Interviewer: The target is the glucose-specific EIIA component of the PTS system from Planctobacterium marinum: MNLLYGRLIDSEDDVEFKKHIPVLSPVNGKVLPLNNYPQKLFTQRMFGEGVALELSGYQVVAPFDCIIEQLYPTSEQLRIKSAQGIRMQIQLGQNPEIMMGNGFKHYAKTGDSIAAGEPILDFNLRKMKDTLNSPLAAITILNSDRLSGIRPHYRQVRSSEDVLMDLYI

The starting design is a 72-residue minibinder: MSPIERLIAEFLSDIAQYLGTERRYRAAVAATPPGPDDLFDDNIDAIFARRLARFFRPFLRELERILREEAQ

This is the structural model for those sequences.
Amino acid sequence: MNLLYGRLIDSEDDVEFKKHIPVLSPVNGKVLPLNNYPQKLFTQRMFGEGVALELSGYQVVAPFDCIIEQLYPTSEQLRIKSAQGIRMQIQLGQNPEIMMGNGFKHYAKTGDSIAAGEPILDFNLRKMKDTLNSPLAAITILNSDRLSGIRPHYRQVRSSEDVLMDLYI
Amino acid sequence: MSPIERLIAEFLSDIAQYLGTERRYRAAVAATPPGPDDLFDDNIDAIFARRLARFFRPFLRELERILREEAQ
Repeated sequence: MNLLYGRLIDSEDDVEFKKHIPVLSPVNGKVLPLNNYPQKLFTQRMFGEGVALELSGYQVVAPFDCIIEQLYPTSEQLRIKSAQGIRMQIQLGQNPEIMMGNGFKHYAKTGDSIAAGEPILDFNLRKMKDTLNSPLAAITILNSDRLSGIRPHYRQVRSSEDVLMDLYI
Repeated sequence: MSPIERLIAEFLSDIAQYLGTERRYRAAVAATPPGPDDLFDDNIDAIFARRLARFFRPFLRELERILREEAQ
């Protein structure tokens, strides 16, 4: 099993993790290394550690009980915060602002509290593939510097069912 | 456009995008106190500043590479 983040856990010093947080996937798709995402700001970890995804399906759901800290009307970036303080960014497609909101439908807005599994937005994958240079998504942990480790799961995942990544504090 | 001019233009474009993206978010986070179950005392401004500084490193490395090649 290969870790996405090169911070290999030193098992001798790290066996005493204070907390383990499994994060369920907010989307259906195939999880890929973040370095596959075609935007330099992401691959340089300017938005933290995370994964890329080949999307399937049509909907983003809350991966945990959260508050929406930022959701643009154009759906270019969704930023959510769990009750435990995990800050996650979800971006659907390369430079999704080019869509000008076309192909996205929101069920939530900035400031909302959303329960795990509840819909946040729909996306139209066909329109994304027709318009964007890449339909790949990125999911990152904005405050990943506060974690001792991240274990991504590079596989097909189903929203609300399969673990996308394990976070270690 | 020369290789150096292209590198600088791309860097400035990337940095402008990053600064624009983070300005709204930093304001939104500053307005919201942490909840009782929050495991972190995040300083979002410190995280932003550290990442901005880290963004310069690969730019400077590539600039040095181009300058060395042009001197040959």

Where do they meet?

Designer: The binder's first helix lies across the target's L41, M46 and F47 and reaches E69 and R87. A loop follows target residues 83 to 87, and the second helix returns past D145 and M46. All structures and outcomes here are computed predictions, unverified by measurement.

Interviewer: Does A28F/I44E tend to improve or spoil binding?

Designer: It is predicted to spoil it badly. In the binder's first helix, F28 rests on the target's E69 and T110, where alanine only grazed E69. In the second, E44 trades packing against the target's R87 for a salt bridge. The binder's loop loses its backbone hydrogen bond to target A83, but neither swap can be blamed alone.

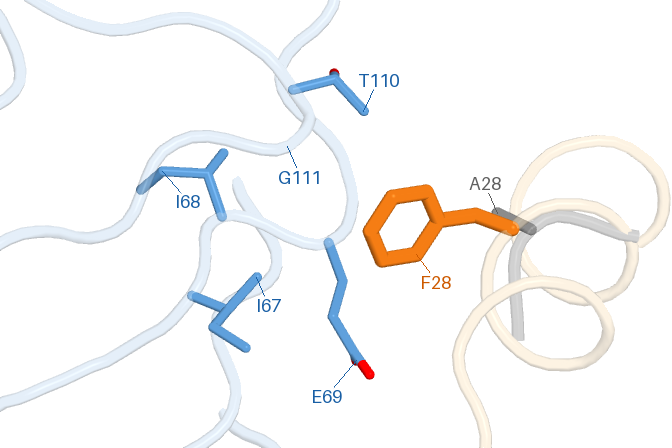
A28F near the target's I67, E69 and T110, with the old side chain gray, the new one orange and target residues blue. In every panel, a dashed line is a polar contact in that particular model; a bond that most other predictions lack is treated as absent in the text.

Interviewer: Is R24S a gain or a loss?

Designer: A large predicted loss. The first-helix arginine lies against the target's Y72. Serine hydrogen-bonds to target Q70 and Y72, but binder Y25 loses its bond to target R87. Those new bonds apparently cannot replace a long side chain's packing.

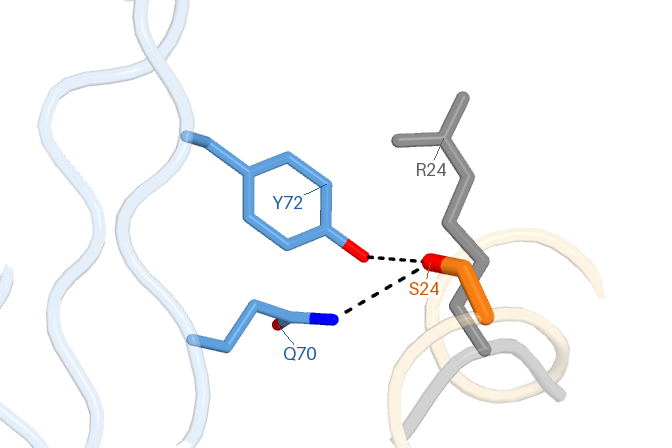
R24S beside the target's Q70 and Y72.

Interviewer: What verdict would you give F40Q?

Designer: Very unfavourable; predicted binding falls sharply. The binder's loop phenylalanine nestles among the target's G85, I86, R146, L147 and I169. With glutamine, no reliable bound arrangement emerges, which suggests this largely greasy pocket needs a hydrophobic occupant.

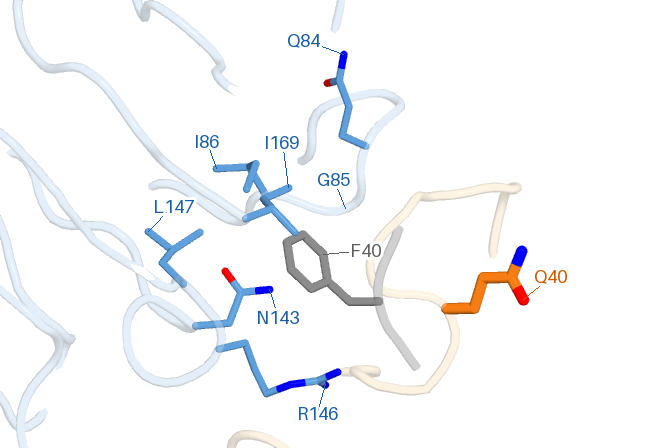
F40Q among the target's G85, I86, R146, L147 and I169.

Interviewer: Would D14Q/Y18D bind any differently from the current lead?

Designer: Yes, far more weakly in the prediction, again without a trustworthy placement. In the first helix, D14 pairs with the target's K40, and Y18 covers its L41, M46 and F47. Putting a charge against that oily patch is the likelier problem, though the swaps come together.

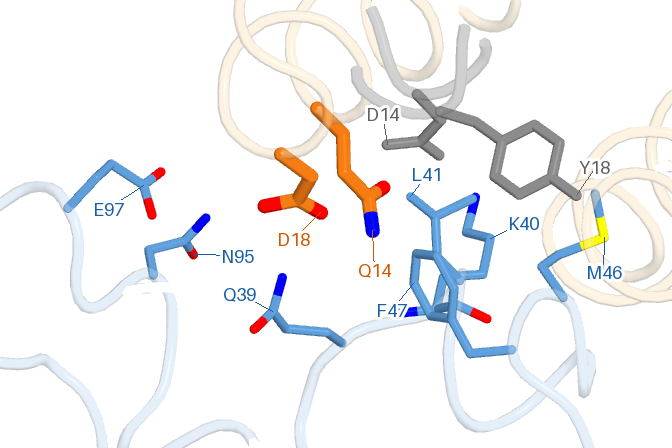
D14Q/Y18D laid onto the earlier design's pose, near the target's K40, L41, M46 and F47.

Interviewer: Does I44E/F55T help or harm binding?

Designer: It is expected to harm it greatly. This time binder E44 sits near the target's E69, a like charge. Second-helix F55 spans target L41, Q44 and M46, whereas threonine reaches only M46. Both mutants carrying I44E fare badly, making it suspect, but it never appears alone.

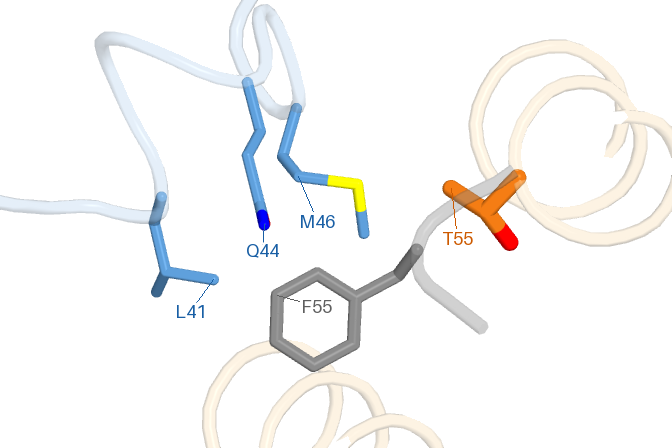
F55T beside the target's L41, Q44 and M46.

Interviewer: Do you see R50M as a gain or a loss?

Designer: Seemingly neither; the prediction is a wash. Arginine and methionine alike only brush the target's D145 from the second helix, so there is probably little to lose.

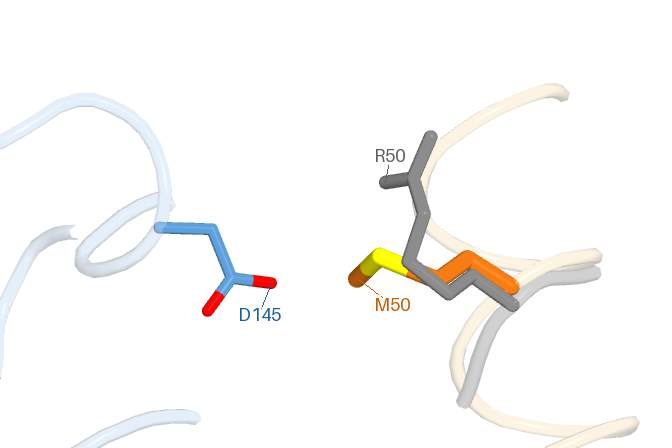
R50M near the target's D145.

Interviewer: And your verdict on D42R/I44Y?

Designer: Neutral; modelled binding is flat. Loop residue D42 forms salt bridges with the target's R87 and R146 and a hydrogen bond with N143, and arginine keeps none of them. However, binder Y44 settles on target L142 instead of R87, and binder D41 picks up a salt bridge to R146. Those gains may compensate.

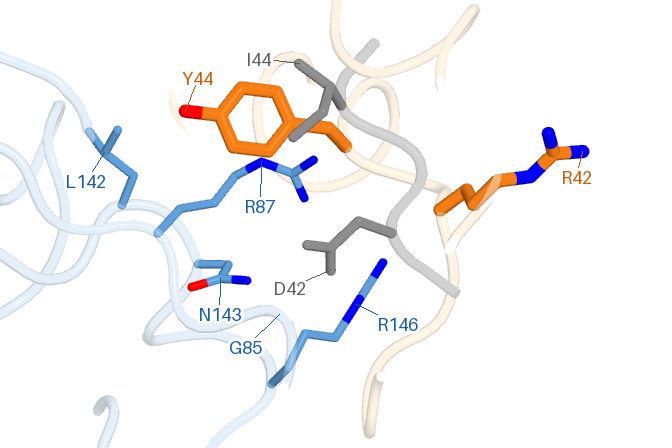
D42R/I44Y among the target's R87, L142, N143 and R146.

Interviewer: Would V29P/R51Q change how strongly it binds?

Designer: Yes, it is predicted to bind more weakly. Second-helix R51 lies on the target's M46, hydrogen-bonds to the L142 backbone and pairs with D145; glutamine hardly engages. Position 29 makes little contact either way, but proline may disturb the first helix, where Y25 loses its bonds to target E69 and R87. Either swap could contribute.

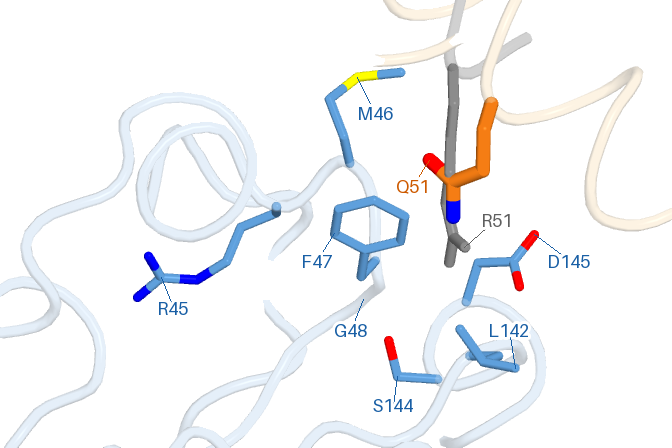
R51Q near the target's M46, L142 and D145.

Interviewer: Does L39E improve binding or spoil it?

Designer: It spoils predicted binding severely. Like leucine, the loop glutamate touches the target's K19 and Q84 and keeps the backbone bond to Q84. It even adds a salt bridge to K19 and contact with I169. Elsewhere, binder R51 loses its pairing with target D145. Partly burying a charge may be costly, but the contacts don't explain so large a drop.

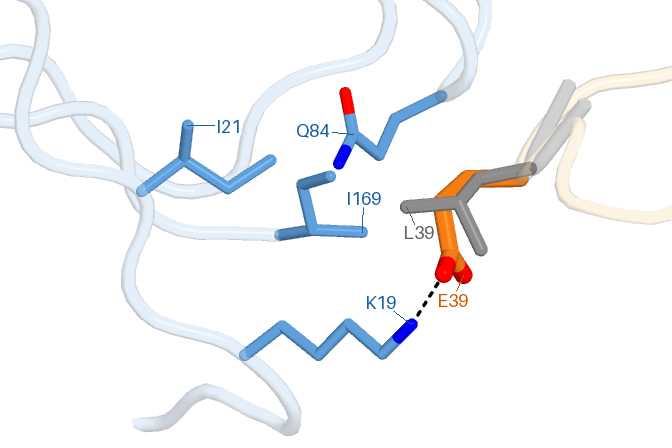
L39E beside the target's K19, Q84 and I169.

Interviewer: Is F55M a gain or a loss?

Designer: Neither, in the model. Methionine keeps the contact with target M46 while giving up L41 and Q44, and binder Y18 also leaves L41. An aromatic ring seems optional at 55.

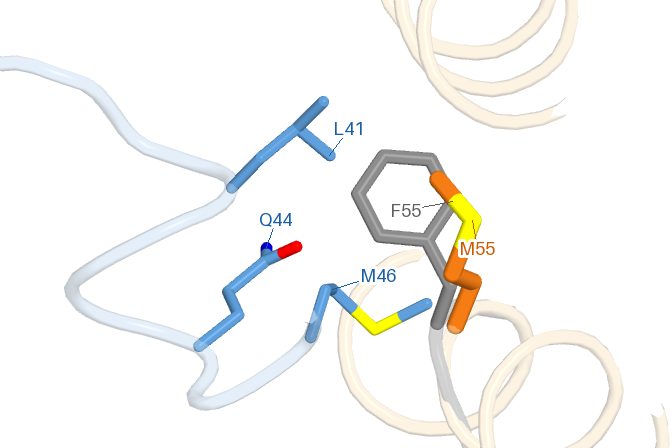
F55M beside the target's L41, Q44 and M46.

Interviewer: How would you judge L39A/R51K?

Designer: Unfavourable; computed binding goes down. Alanine loses the loop's hold on the target's K19 and Q84. Lysine still lies on target M46 and bonds to the R45 backbone, but misses L142 and D145. Positive charge alone does not seem to reproduce arginine's contacts, although either swap could explain the decline.

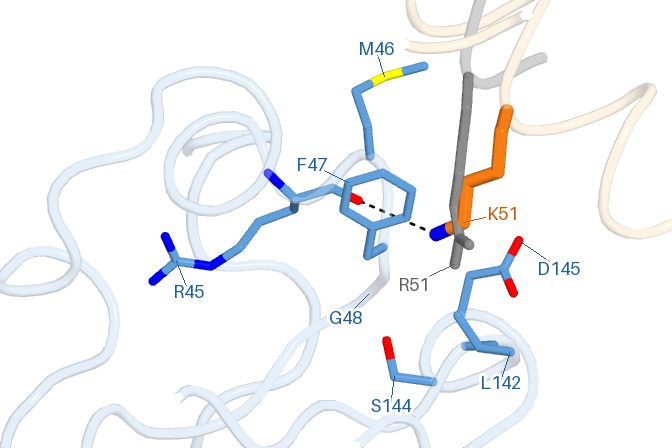
R51K near the target's R45, M46, L142 and D145.

Interviewer: Would D42E/R51G bind differently from the current lead?

Designer: Yes, more weakly, the model suggests. Binder E42 retains links to the target's N143 and R146, but its salt bridge with R87 gives way to a backbone hydrogen bond. Glycine strips away the side-chain contacts at 51 and may loosen the helix. Since an earlier mutant tolerates losing D42, I suspect the glycine more.

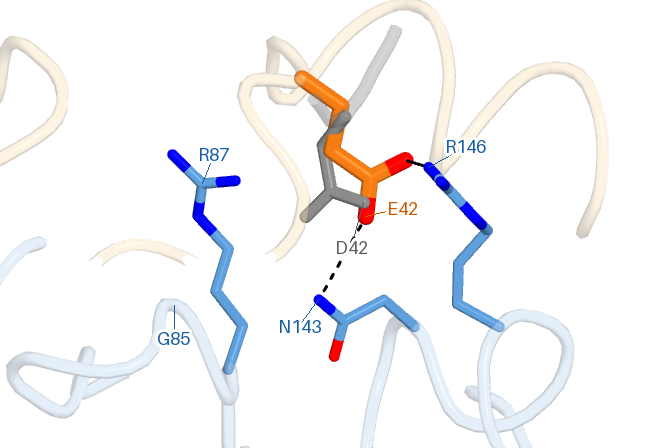
D42E among the target's R87, N143 and R146.

Interviewer: Does T21I/P58N tend to improve or spoil binding?

Designer: It is predicted to improve it, and this mutant becomes the current lead. First-helix I21 meets the target's F47 as threonine does, but with a fully hydrophobic side chain. In the second helix, N58 hydrogen-bonds to target Q44, where proline has no lasting contact, and binder R54 gains a bond to the Q44 backbone. Removing proline may also relax the helix. The credit belongs to the pair.

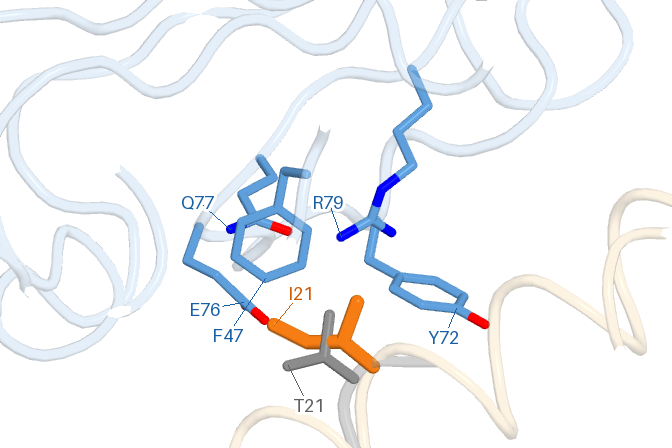
T21I near the target's F47, Y72 and R79.

Interviewer: On that lead, is R51Y/R54A a gain or a loss?

Designer: A predicted loss. Binder Y51 packs against the target's L4, M46 and G48 and makes backbone contacts through hydrogen bonds, but cannot form the salt bridge with D145. A54 gives up arginine's bonds to the target backbone at Q44 and R45. The extra packing apparently fails to repay those losses.

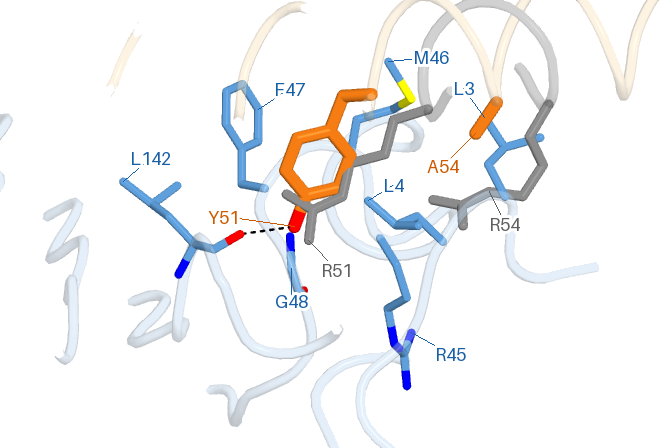
R51Y/R54A among the target's L4, R45, M46, G48 and L142.

Interviewer: What is the verdict on Y18F/D38L?

Designer: Unfavourable; expected binding drops. Binder F18 covers the target's L41, M46 and F47 just as tyrosine does, while L38 in the loop forfeits the salt bridge to target K81. That points towards D38L, though a role for the missing hydroxyl cannot be excluded.

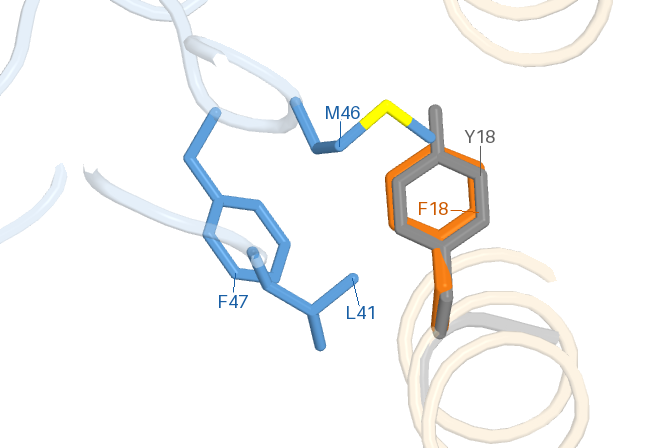
Y18F against the target's L41, M46 and F47.

Interviewer: Would D37F make any difference to binding?

Designer: Essentially none is predicted. Either side chain merely skims the target's A83 and Q84, so this loop position probably faces mostly solvent.

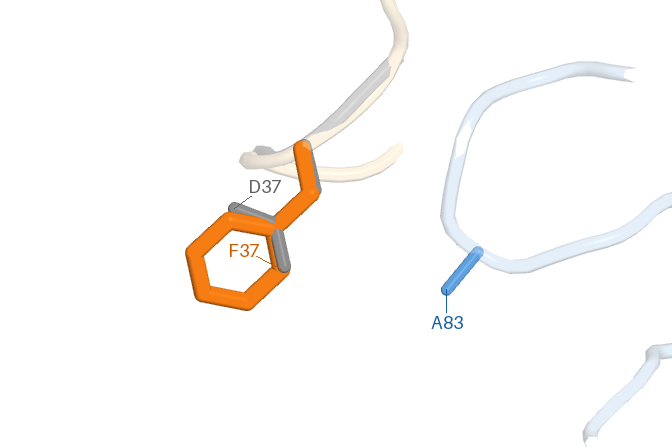
D37F near the target's A83.

Interviewer: Does D14W/P33Q help or harm?

Designer: It harms modelled binding. Binder D14 now touches just the target's L41; tryptophan adds K40, M46 and a hydrogen bond to Q44. Loop position 33 stays marginal to target K81. Yet binder Y25 loses its bonds to target E69 and R87. The bulky ring may shift the helix, or the loop may miss its proline.

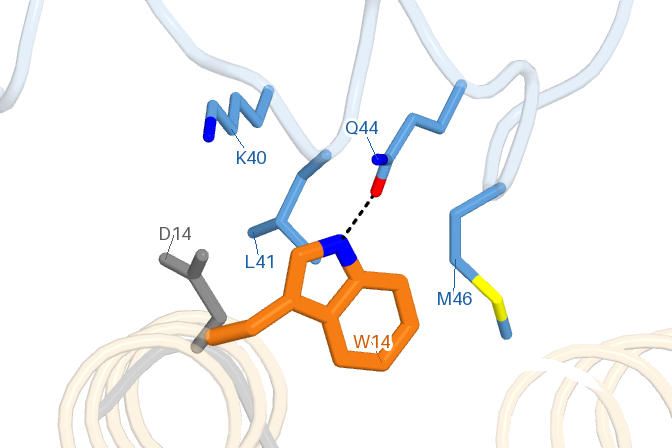
D14W among the target's K40, L41, Q44 and M46.

Interviewer: Would you call E22V a gain or a loss?

Designer: A predicted gain, so it is carried forward. This first-helix glutamate pairs with target R79 in the starting design, but has no stable contact in the current lead, and neither does valine. Binder A28 newly touches target Q70. The contacts offer no clear explanation.

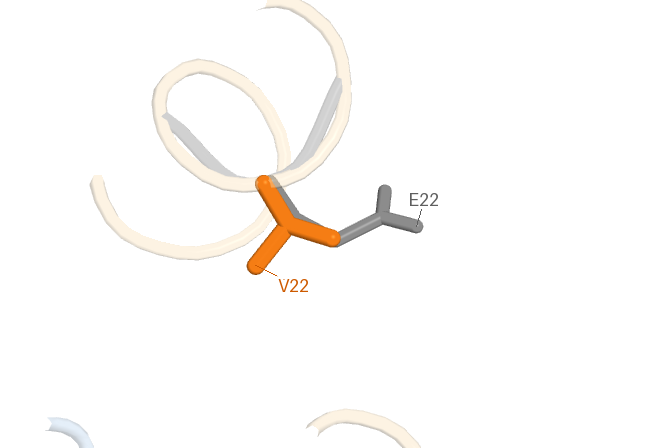
E22V, with no target residue close enough to be drawn.

Interviewer: Which design comes out best overall?

Designer: The one carrying T21I/E22V/P58N, predicted to bind far better than the start, with a confidently modelled interface: MSPIERLIAEFLSDIAQYLGIVRRYRAAVAATPPGPDDLFDDNIDAIFARRLARFFRNFLRELERILREEAQ

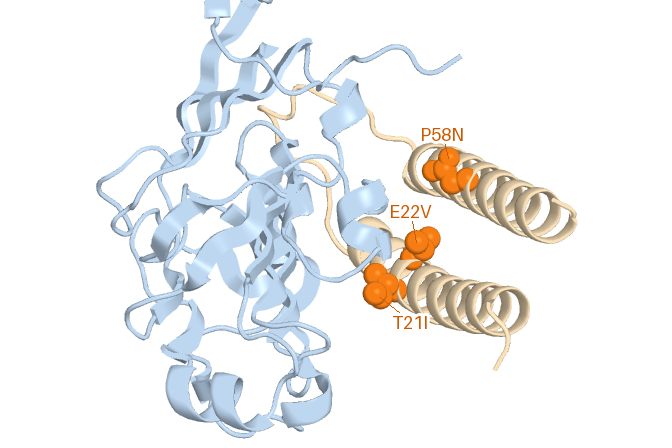
The final complex, with the target pale blue, the binder pale orange and side chains that differ from the start as orange spheres.

Interviewer: What does this target want from a binder?

Designer: The predictions favor hydrophobic cover in two places: binder F40 in the pocket by the target's I86 and I169, with L39 alongside, and an aromatic at 18 over the target's L41, M46 and F47. Isoleucine at 21 and phenylalanine or methionine at 55 suit that second patch.

Around these, they favor binder R24 against target Y72, D38 paired with target K81, and R54 and N58 bonding around target Q44. Binder R51 looks worth keeping, since every mutant replacing it declines, though always with a second swap. Binder Y25 is never swapped, but many weaker mutants lose its hydrogen bond to target R87. Valine is preferred to glutamate at 22, while 37 and 50 tolerate the swaps tried.

They argue against glutamine at 40, serine at 24 and glutamate at 39, and less directly against acids at 18 and 44. A new salt bridge or extra packing is a poor bargain when established contacts slip elsewhere.